Engineer: The target is the DUF5648 domain-containing protein from Mycena pura.

Target sequence: MQFSVVILSALLCGFTARTSVPVPDTCGNNSDAVPLYITTGGIVNDCVLTTSNAAVTSLVGAQSFAFGGVSARVFPTQELSTMPMFLAYEVQNGDITDHLYTISVTEFDDAIAVGFRDGGIQGYIYPTQICGSVPYYRLYKPALTEHFYTVSETQQQSMVAAGWTDQGIMGYVLSPNCTD

Starting minibinder: MTKFNPWDQSPEGIEKFRQWNKEYAEEVGKKSPEKLARLKELLRQLGKYDPELLAFAEENILQ

Backbone model:
């Protein structure tokens, strides 16, 4: 025995063509998921998630962001059991200062109402832990006006110990360790 | 330099991004070996996750 979650994660990640778990009709096909890259830094402390190689190249190459690798895998088009992941981004004094990602329409609308700008849908993710998905934790540091995102409980706990506010699970994503 | 929208992932947007990479490597990279090395390393990192990007980069930039 050991860990049903660990066994399921191993079946969905780390194994090439043979790690296919039988997919219920309501689950996306894991091979359709794409990398969600994470970049951090910039002029005013920011964290950007994007599936766009061009955006990563622009942020890292031209805007002083550091490339953080693949933070998650997400669906580029909506699968039956998934929800849109909205982006609301904050601009202050002509600079983009924060990126808020959420599947909550209420949270997104509230951000827009207080002046965040609509960044559109950045991918599609699960609202509960189904289909082999894992929690995607969101953290916030008010002093930096910066949100951060990780599937790693170890990183989440380290960041909380370093003074980041745990904002809970933003949604459920496919593990970045599925590289095939 | 070719202008492109980094968030445009349509075929047209991807083509402009690729043209930008070629121009950056030629125009900026000739003046700064450090910036060229950074672009090459970034394209190798992204190429781990995007075989089409890696193929483009190997043919046009990573020589």
């Amino acid at each position: 025995m050991q860990f049903s979650v660990v066994i399921l994660s191993a079946l969905l990640c780390g194994f090439t063509a043979r790690t296919s778990v039988p997919v219920p009709d309501t689950c996306g096909n894991n091979s359709d998921a794409v990398p969600l890259y994470i970049t951090t830094g910039g002029i005013v402390n920011d964290c950007v998630l994007t599936t766009s190689n061009a955006a990563v190249t622009s942020l890292v190459g031209a805007q002083s962001f550091a490339f953080g690798g693949v933070s998650a895998r997400v669906f580029p088009t909506q699968e039956l059991s998934t929800m849109p992941m909205f982006l609301a981004y904050e601009v202050q004094n002509g600079d983009i200062t924060d990126h808020l990602y959420t599947i909550s329409v209420t949270e997104f609308d509230d951000a827009i109402a207080v002046g965040f700008r609509d960044g559109g849908i950045q991918g599609y993710i699960y609202p509960t832990q189904i289909c082999g998905s894992v929690p995607y934790y969101r953290l916030y540091k008010p002093a930096l006006t910066e949100h951060f995102y990780t599937v790693s409980e170890t990183q989440q706990q380290s960041m909380v110990a370093a003074g980041w506010t745990d904002q809970g699970i933003m949604g459920y994503v496919l593990s970045p360790n599925c590289t095939d | 330099m070719t202008k492109f929208n980094p968030w445009d992932q349509s075929p047209e947007g991807i083509e402009k991004f690729r043209q930008w990479n070629k121009e950056y490597a030629e125009e900026v990279g000739k003046k700064s070996p450090e910036k060229l090395a950074r672009l090459k390393e970034l394209l190798r990192q992204l190429g781990k996750y995007d075989p089409e990007l890696l193929a483009f980069a190997e043919e046009n930039i990573l020589q």

Analyst: Every structure and binding outcome here is computed, with none measured by experiment.

Engineer: Does predicted binding rise after P6L/L39G/L46F/L53Q?

Analyst: No, it falls, and the candidate has no reliable placement. In the starting design, our template, binder P6 lies against target A54, A55 and S58, while binder L46 nestles among target Y37, N53, V56 and F67. Leucine may loosen the proline's loop, phenylalanine may crowd, and glycine may weaken helix 2.

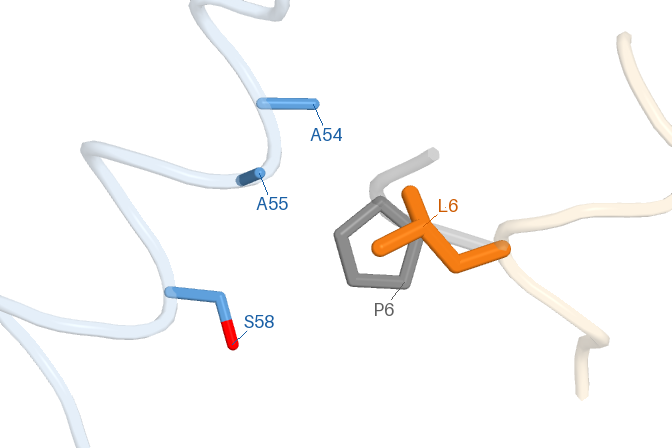
P6L laid onto the earlier pose near target A54, A55 and S58, with the old side chain gray, the new orange and target residues blue. The close-ups each come from a single predicted structure, whose polar contacts are dashed; the description keeps to bonds found in a majority of the models.

Engineer: What's your verdict on P6L/F17H/R38W/L42M?

Analyst: Unfavourable; predicted binding drops sharply, with no dependable pose. Binder F17 in helix 1 covers target N53, A54 and T57, and binder L42 in helix 2 meets target T57, V60 and F67. Disturbing both hydrophobic contacts along with the proline may be too much.

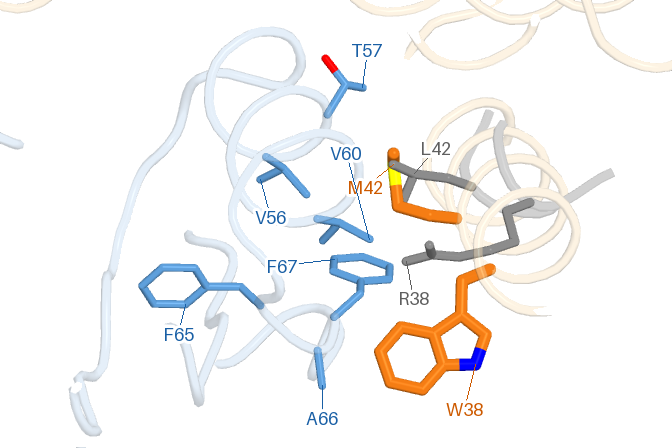
L42M and R38W beside target T57, V60 and F67.

Engineer: Would you keep R38Q/Y49H/L54K or drop it?

Analyst: Keep it; modelled binding improves, so it becomes the template. Binder R38 hydrogen-bonds to the backbone of target V60, which glutamine only grazes. Histidine preserves the tyrosine's contacts with target P35, Y37 and V70, and binder position 54 makes no lasting contact either way. The contacts don't explain the gain.

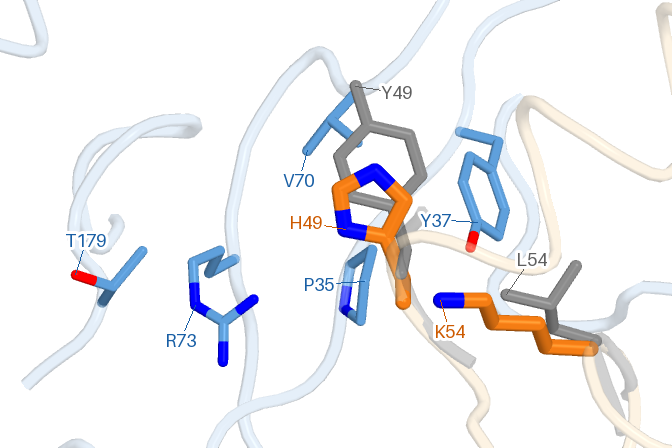
Y49H and L54K, with target P35, Y37 and V70.

Engineer: Is binding expected to rise with Q9H/F17Y/L42F/H49D?

Analyst: No, it falls steeply, and the docking becomes uncertain. Binder L42 sits among target V56, T57, V60 and F67, where phenylalanine may be too bulky. Aspartate also replaces the ring at binder position 49 with a charge facing largely nonpolar residues. No swap can be singled out.

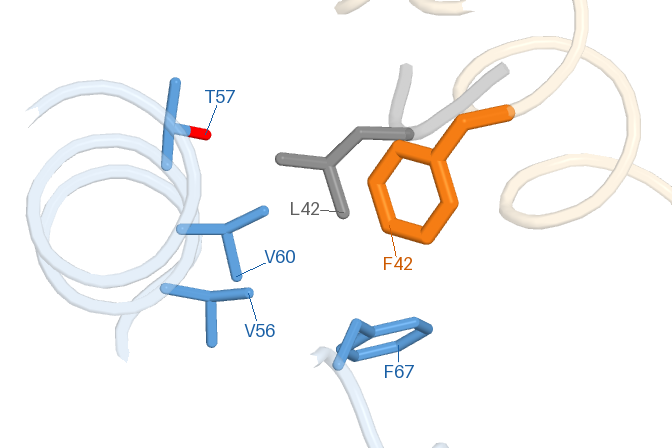
L42F laid onto the earlier pose among target V56, T57, V60 and F67.

Engineer: How do you judge F17V/Q38I/L42F/Q45R?

Analyst: Unfavourable; computed binding is far weaker, with no trustworthy pose. L42F recurs, again in company. Valine probably can't span the surface that binder F17 covers, and arginine adds charge where binder Q45 rests against target F67.

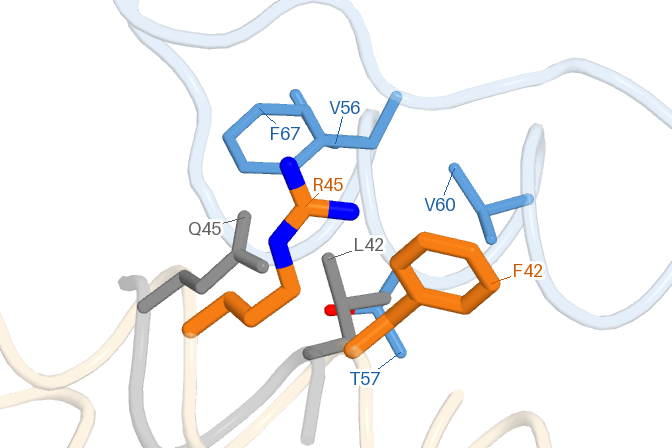
L42F and Q45R near target V56, V60 and F67.

Engineer: Keep or drop Q9R/Y24R?

Analyst: Drop it; predicted binding suffers badly and the placement is unresolved. Binder Q9, in a loop, touches target S52, while binder Y24 in helix 1 just brushes target G61. Such modest contacts hardly explain the loss, though long, charged side chains might disturb the binder's own fold.

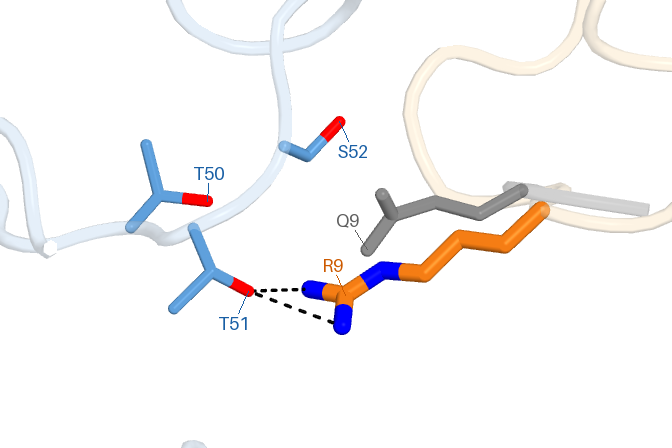
Q9R beside target T50, T51 and S52.

Engineer: Does modelled binding go up after P6I/Q9T/Y24S?

Analyst: No, it goes far down, without a credible pose. In the template, binder P6 makes backbone hydrogen bonds with target S52 and A55. Its ring may hold the loop in shape for them, which isoleucine would do less well, though the other swaps could contribute.

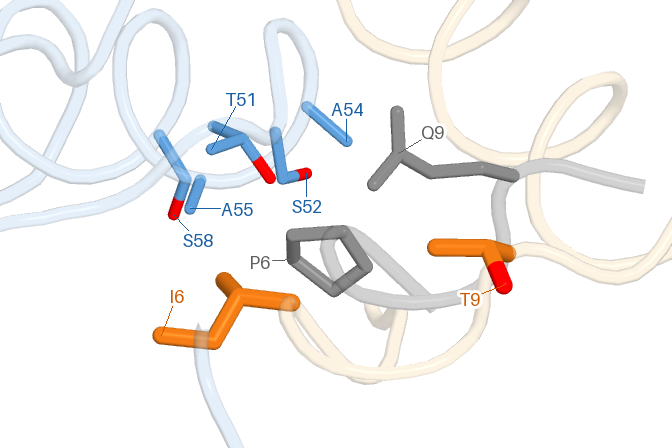
P6I and Q9T near target S52, A54, A55 and S58.

Engineer: And your verdict on L42K?

Analyst: Unfavourable; predicted binding plunges and no convincing pose remains. This lone swap shows that binder position 42 matters. Leucine suits the nonpolar surface of target V56, V60 and F67, whereas lysine would presumably bury a charge there without a partner.

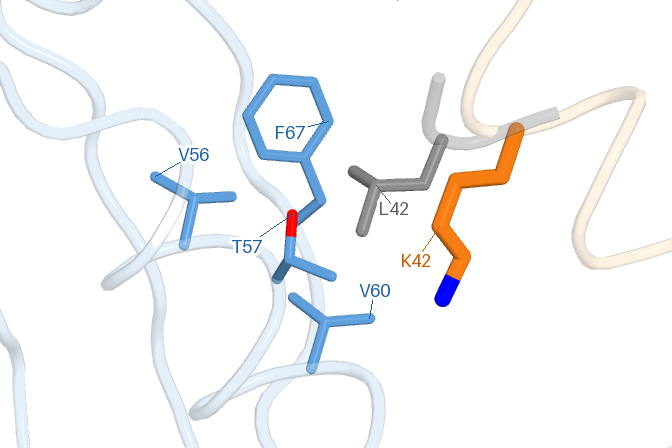
L42K laid onto the earlier pose among target V56, T57, V60 and F67.

Engineer: Would you keep Q9N/Q45F/D50S?

Analyst: Either way; predicted binding stays about level, so the template stands. Binder F45 extends the glutamine's contact with target F67 to Y37, G69 and V70, and binder W7 gains target S52. But binder N9 loses target S52, binder H49 loses target V70, and serine gives up binder D50's hydrogen bond to target N53. Gains and losses may cancel.

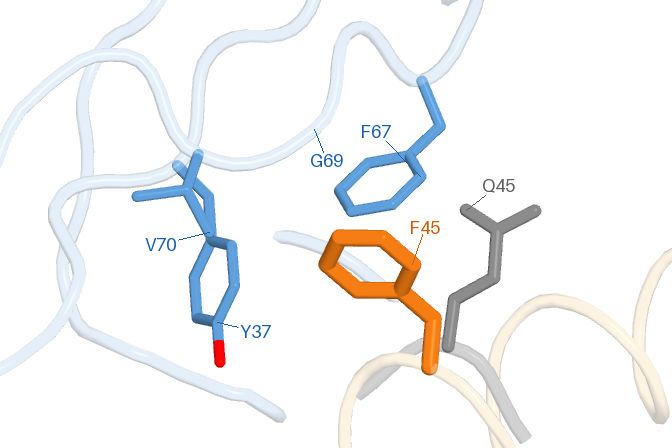
Q45F with target Y37, F67, G69 and V70.

Engineer: Does computed binding rise with P6A/W7Y?

Analyst: No, it falls a long way. Binder A6 keeps the backbone hydrogen bond to target S52, but loses the one to A55 and the contact with S58. Binder Y7 still meets target A55 but trades T50 for S52, which binder Q9 no longer touches. The smaller side chains seem to seat this loop less snugly.

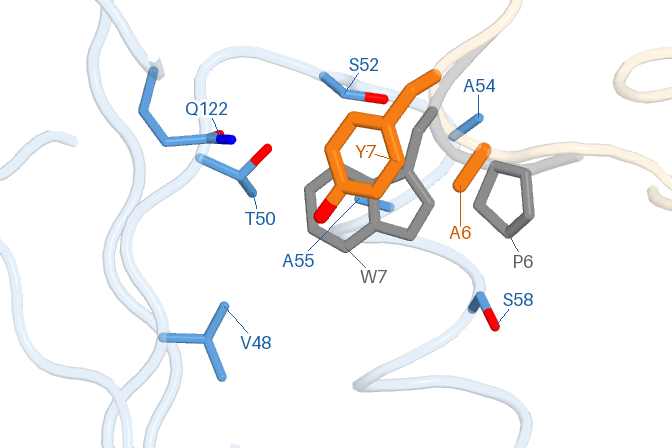
P6A and W7Y near target T50, S52, A55 and S58.

Engineer: What verdict does Y24I/L46M get?

Analyst: Unfavourable; expected binding is much weaker and the pose is in doubt. Flexible methionine may fit less well than binder L46 between target Y37, N53, V56 and F67. Isoleucine also removes the ring near target G61, so either swap could be responsible.

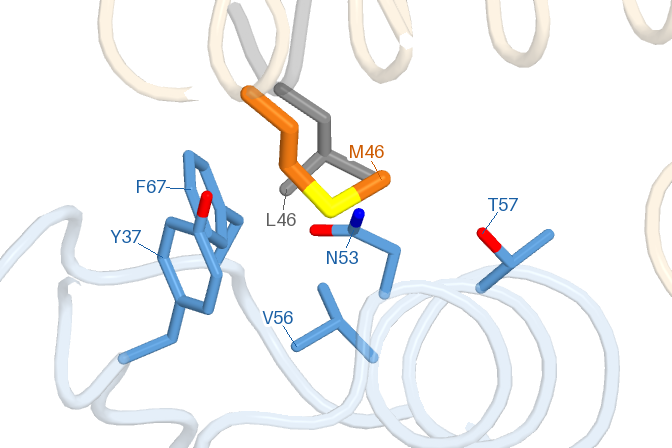
L46M among target Y37, N53, V56 and F67.

Engineer: Is F4Y one to keep or drop?

Analyst: Keep it; predicted binding improves, making this the template. Both rings rest against target A54 from the binder's opening loop. The added hydroxyl shows no new hydrogen bond, and binder P6 loses target A54, so the contacts leave the improvement unexplained.

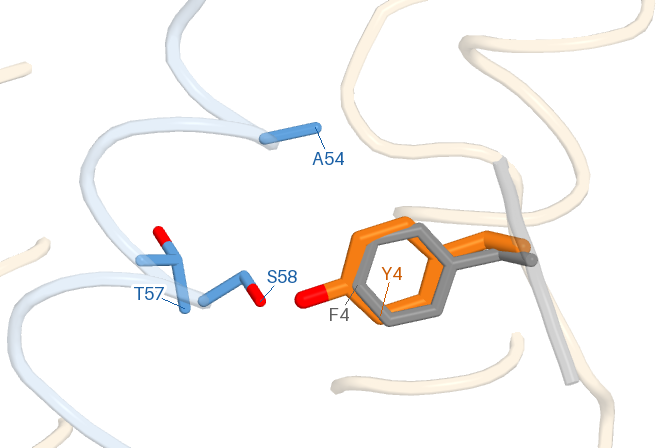
F4Y beside target A54, T57 and S58.

Engineer: Does predicted binding increase after L46S/D50E/L53K?

Analyst: No, it decreases greatly, leaving no settled pose. Binder L46, D50 and L53 all meet target N53. Serine would leave much of the leucine's niche empty, longer glutamate may misplace the hydrogen bond, and lysine puts charge into a nonpolar contact in helix 3.

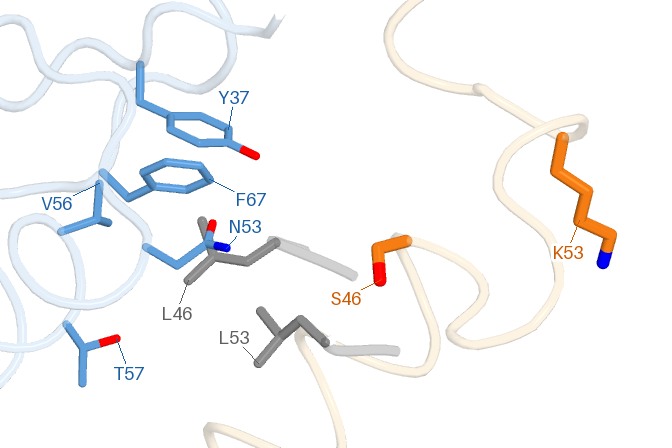
L46S and L53K laid onto the earlier pose near target Y37, N53, V56 and F67.

Engineer: How would you rate E15Q/N21L/Y24F/P33A?

Analyst: Favourable; modelled binding goes up, and this becomes the template. Binder Y24 has no stable contact in the preceding template, but F24 lies against target G61 and A62, and binder L21 now skims target T57. Binder P6 regains target A54, while binder L42 loses target T57. Binder positions 15 and 33 stay off the interface. A flat nonpolar ring plausibly suits those small target residues, but its contribution isn't isolated.

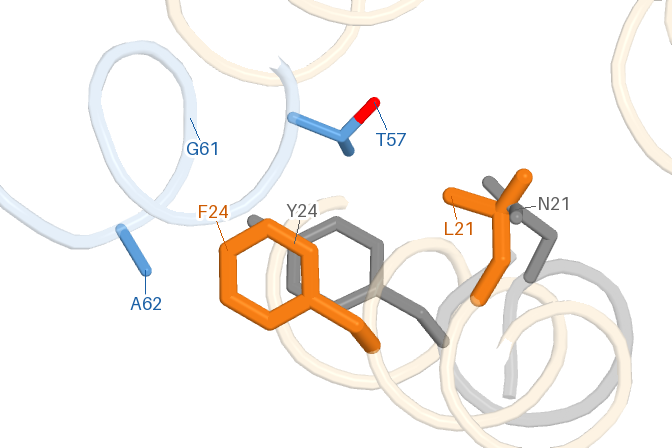
Y24F and N21L with target T57, G61 and A62.

Engineer: Do you keep or drop F17E/L46D?

Analyst: Drop it; predicted binding suffers heavily, and the candidate can't be placed with confidence. Acids replace the hydrophobic side chains of binder F17, over target A54 and T57, and binder L46, beside target Y37, V56 and F67. Stripping water from those charges is probably costly.

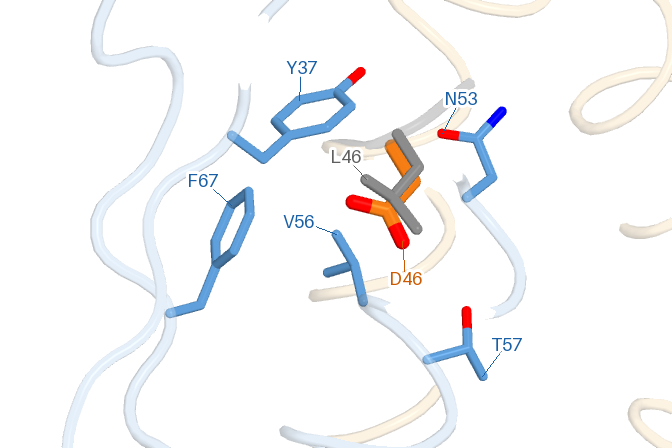
L46D laid onto the earlier pose among target Y37, N53, V56 and F67.

Engineer: Is binding predicted to rise after Y4F/R18Y?

Analyst: Yes, it rises, and both swaps carry forward. Binder Y4 rests against target A54, whereas the restored phenylalanine only lightly meets A54 and S58. Binder position 18 in helix 1 has no persistent contact before or after. Since F4Y was favoured earlier, R18Y or the changed background may be responsible, but the contacts can't say.

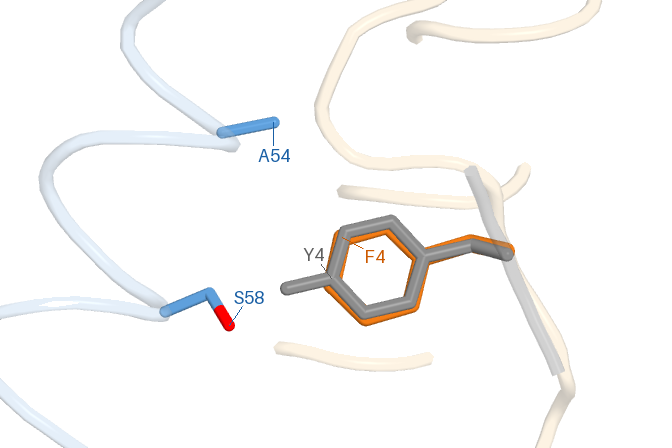
Y4F beside target A54 and S58.

Engineer: Which design comes out best overall?

Analyst: That last candidate, with a confidently modelled interface and far better predicted binding than the start. It carries E15Q/R18Y/N21L/Y24F/P33A/R38Q/Y49H/L54K.

Final sequence: MTKFNPWDQSPEGIQKFYQWLKEFAEEVGKKSAEKLAQLKELLRQLGKHDPELKAFAEENILQ

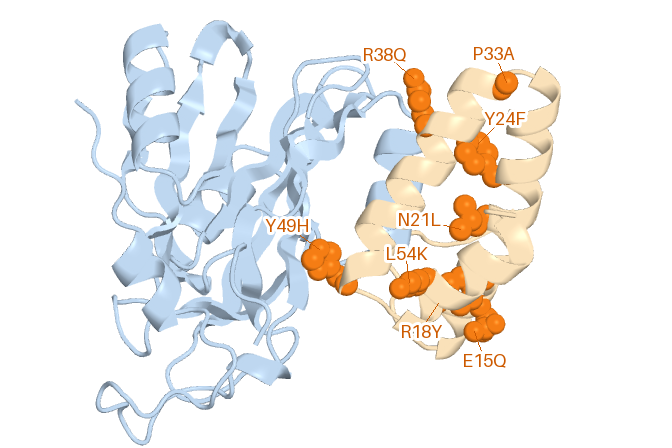
The whole final complex, with the target pale blue, the binder pale orange and side chains that differ from the start as orange spheres.

Engineer: What does this target want from a binder?

Analyst: The predictions favour nonpolar cover for the target's N53–A62 helix and neighbouring Y37 and F67. On the binder, that means leucines at 42 and 46 and aromatic rings at F17, W20 and F24. They also favour retaining binder P6 and W7, with the loop's backbone hydrogen bonds to target S52 and A55.

At the edges, the best design sets binder H49 against target P35, Y37 and V70, and binder Q45 against target F67. Binder Q9 and D50 hydrogen-bond to target T51 and N53, though both can change alongside Q45F with little predicted cost.

Above all, avoid lysine at binder position 42. Every candidate that replaces binder P6, F17, L42 or L46 is predicted to bind worse, even with other hydrophobic residues, although nearly all of that evidence comes from combined swaps.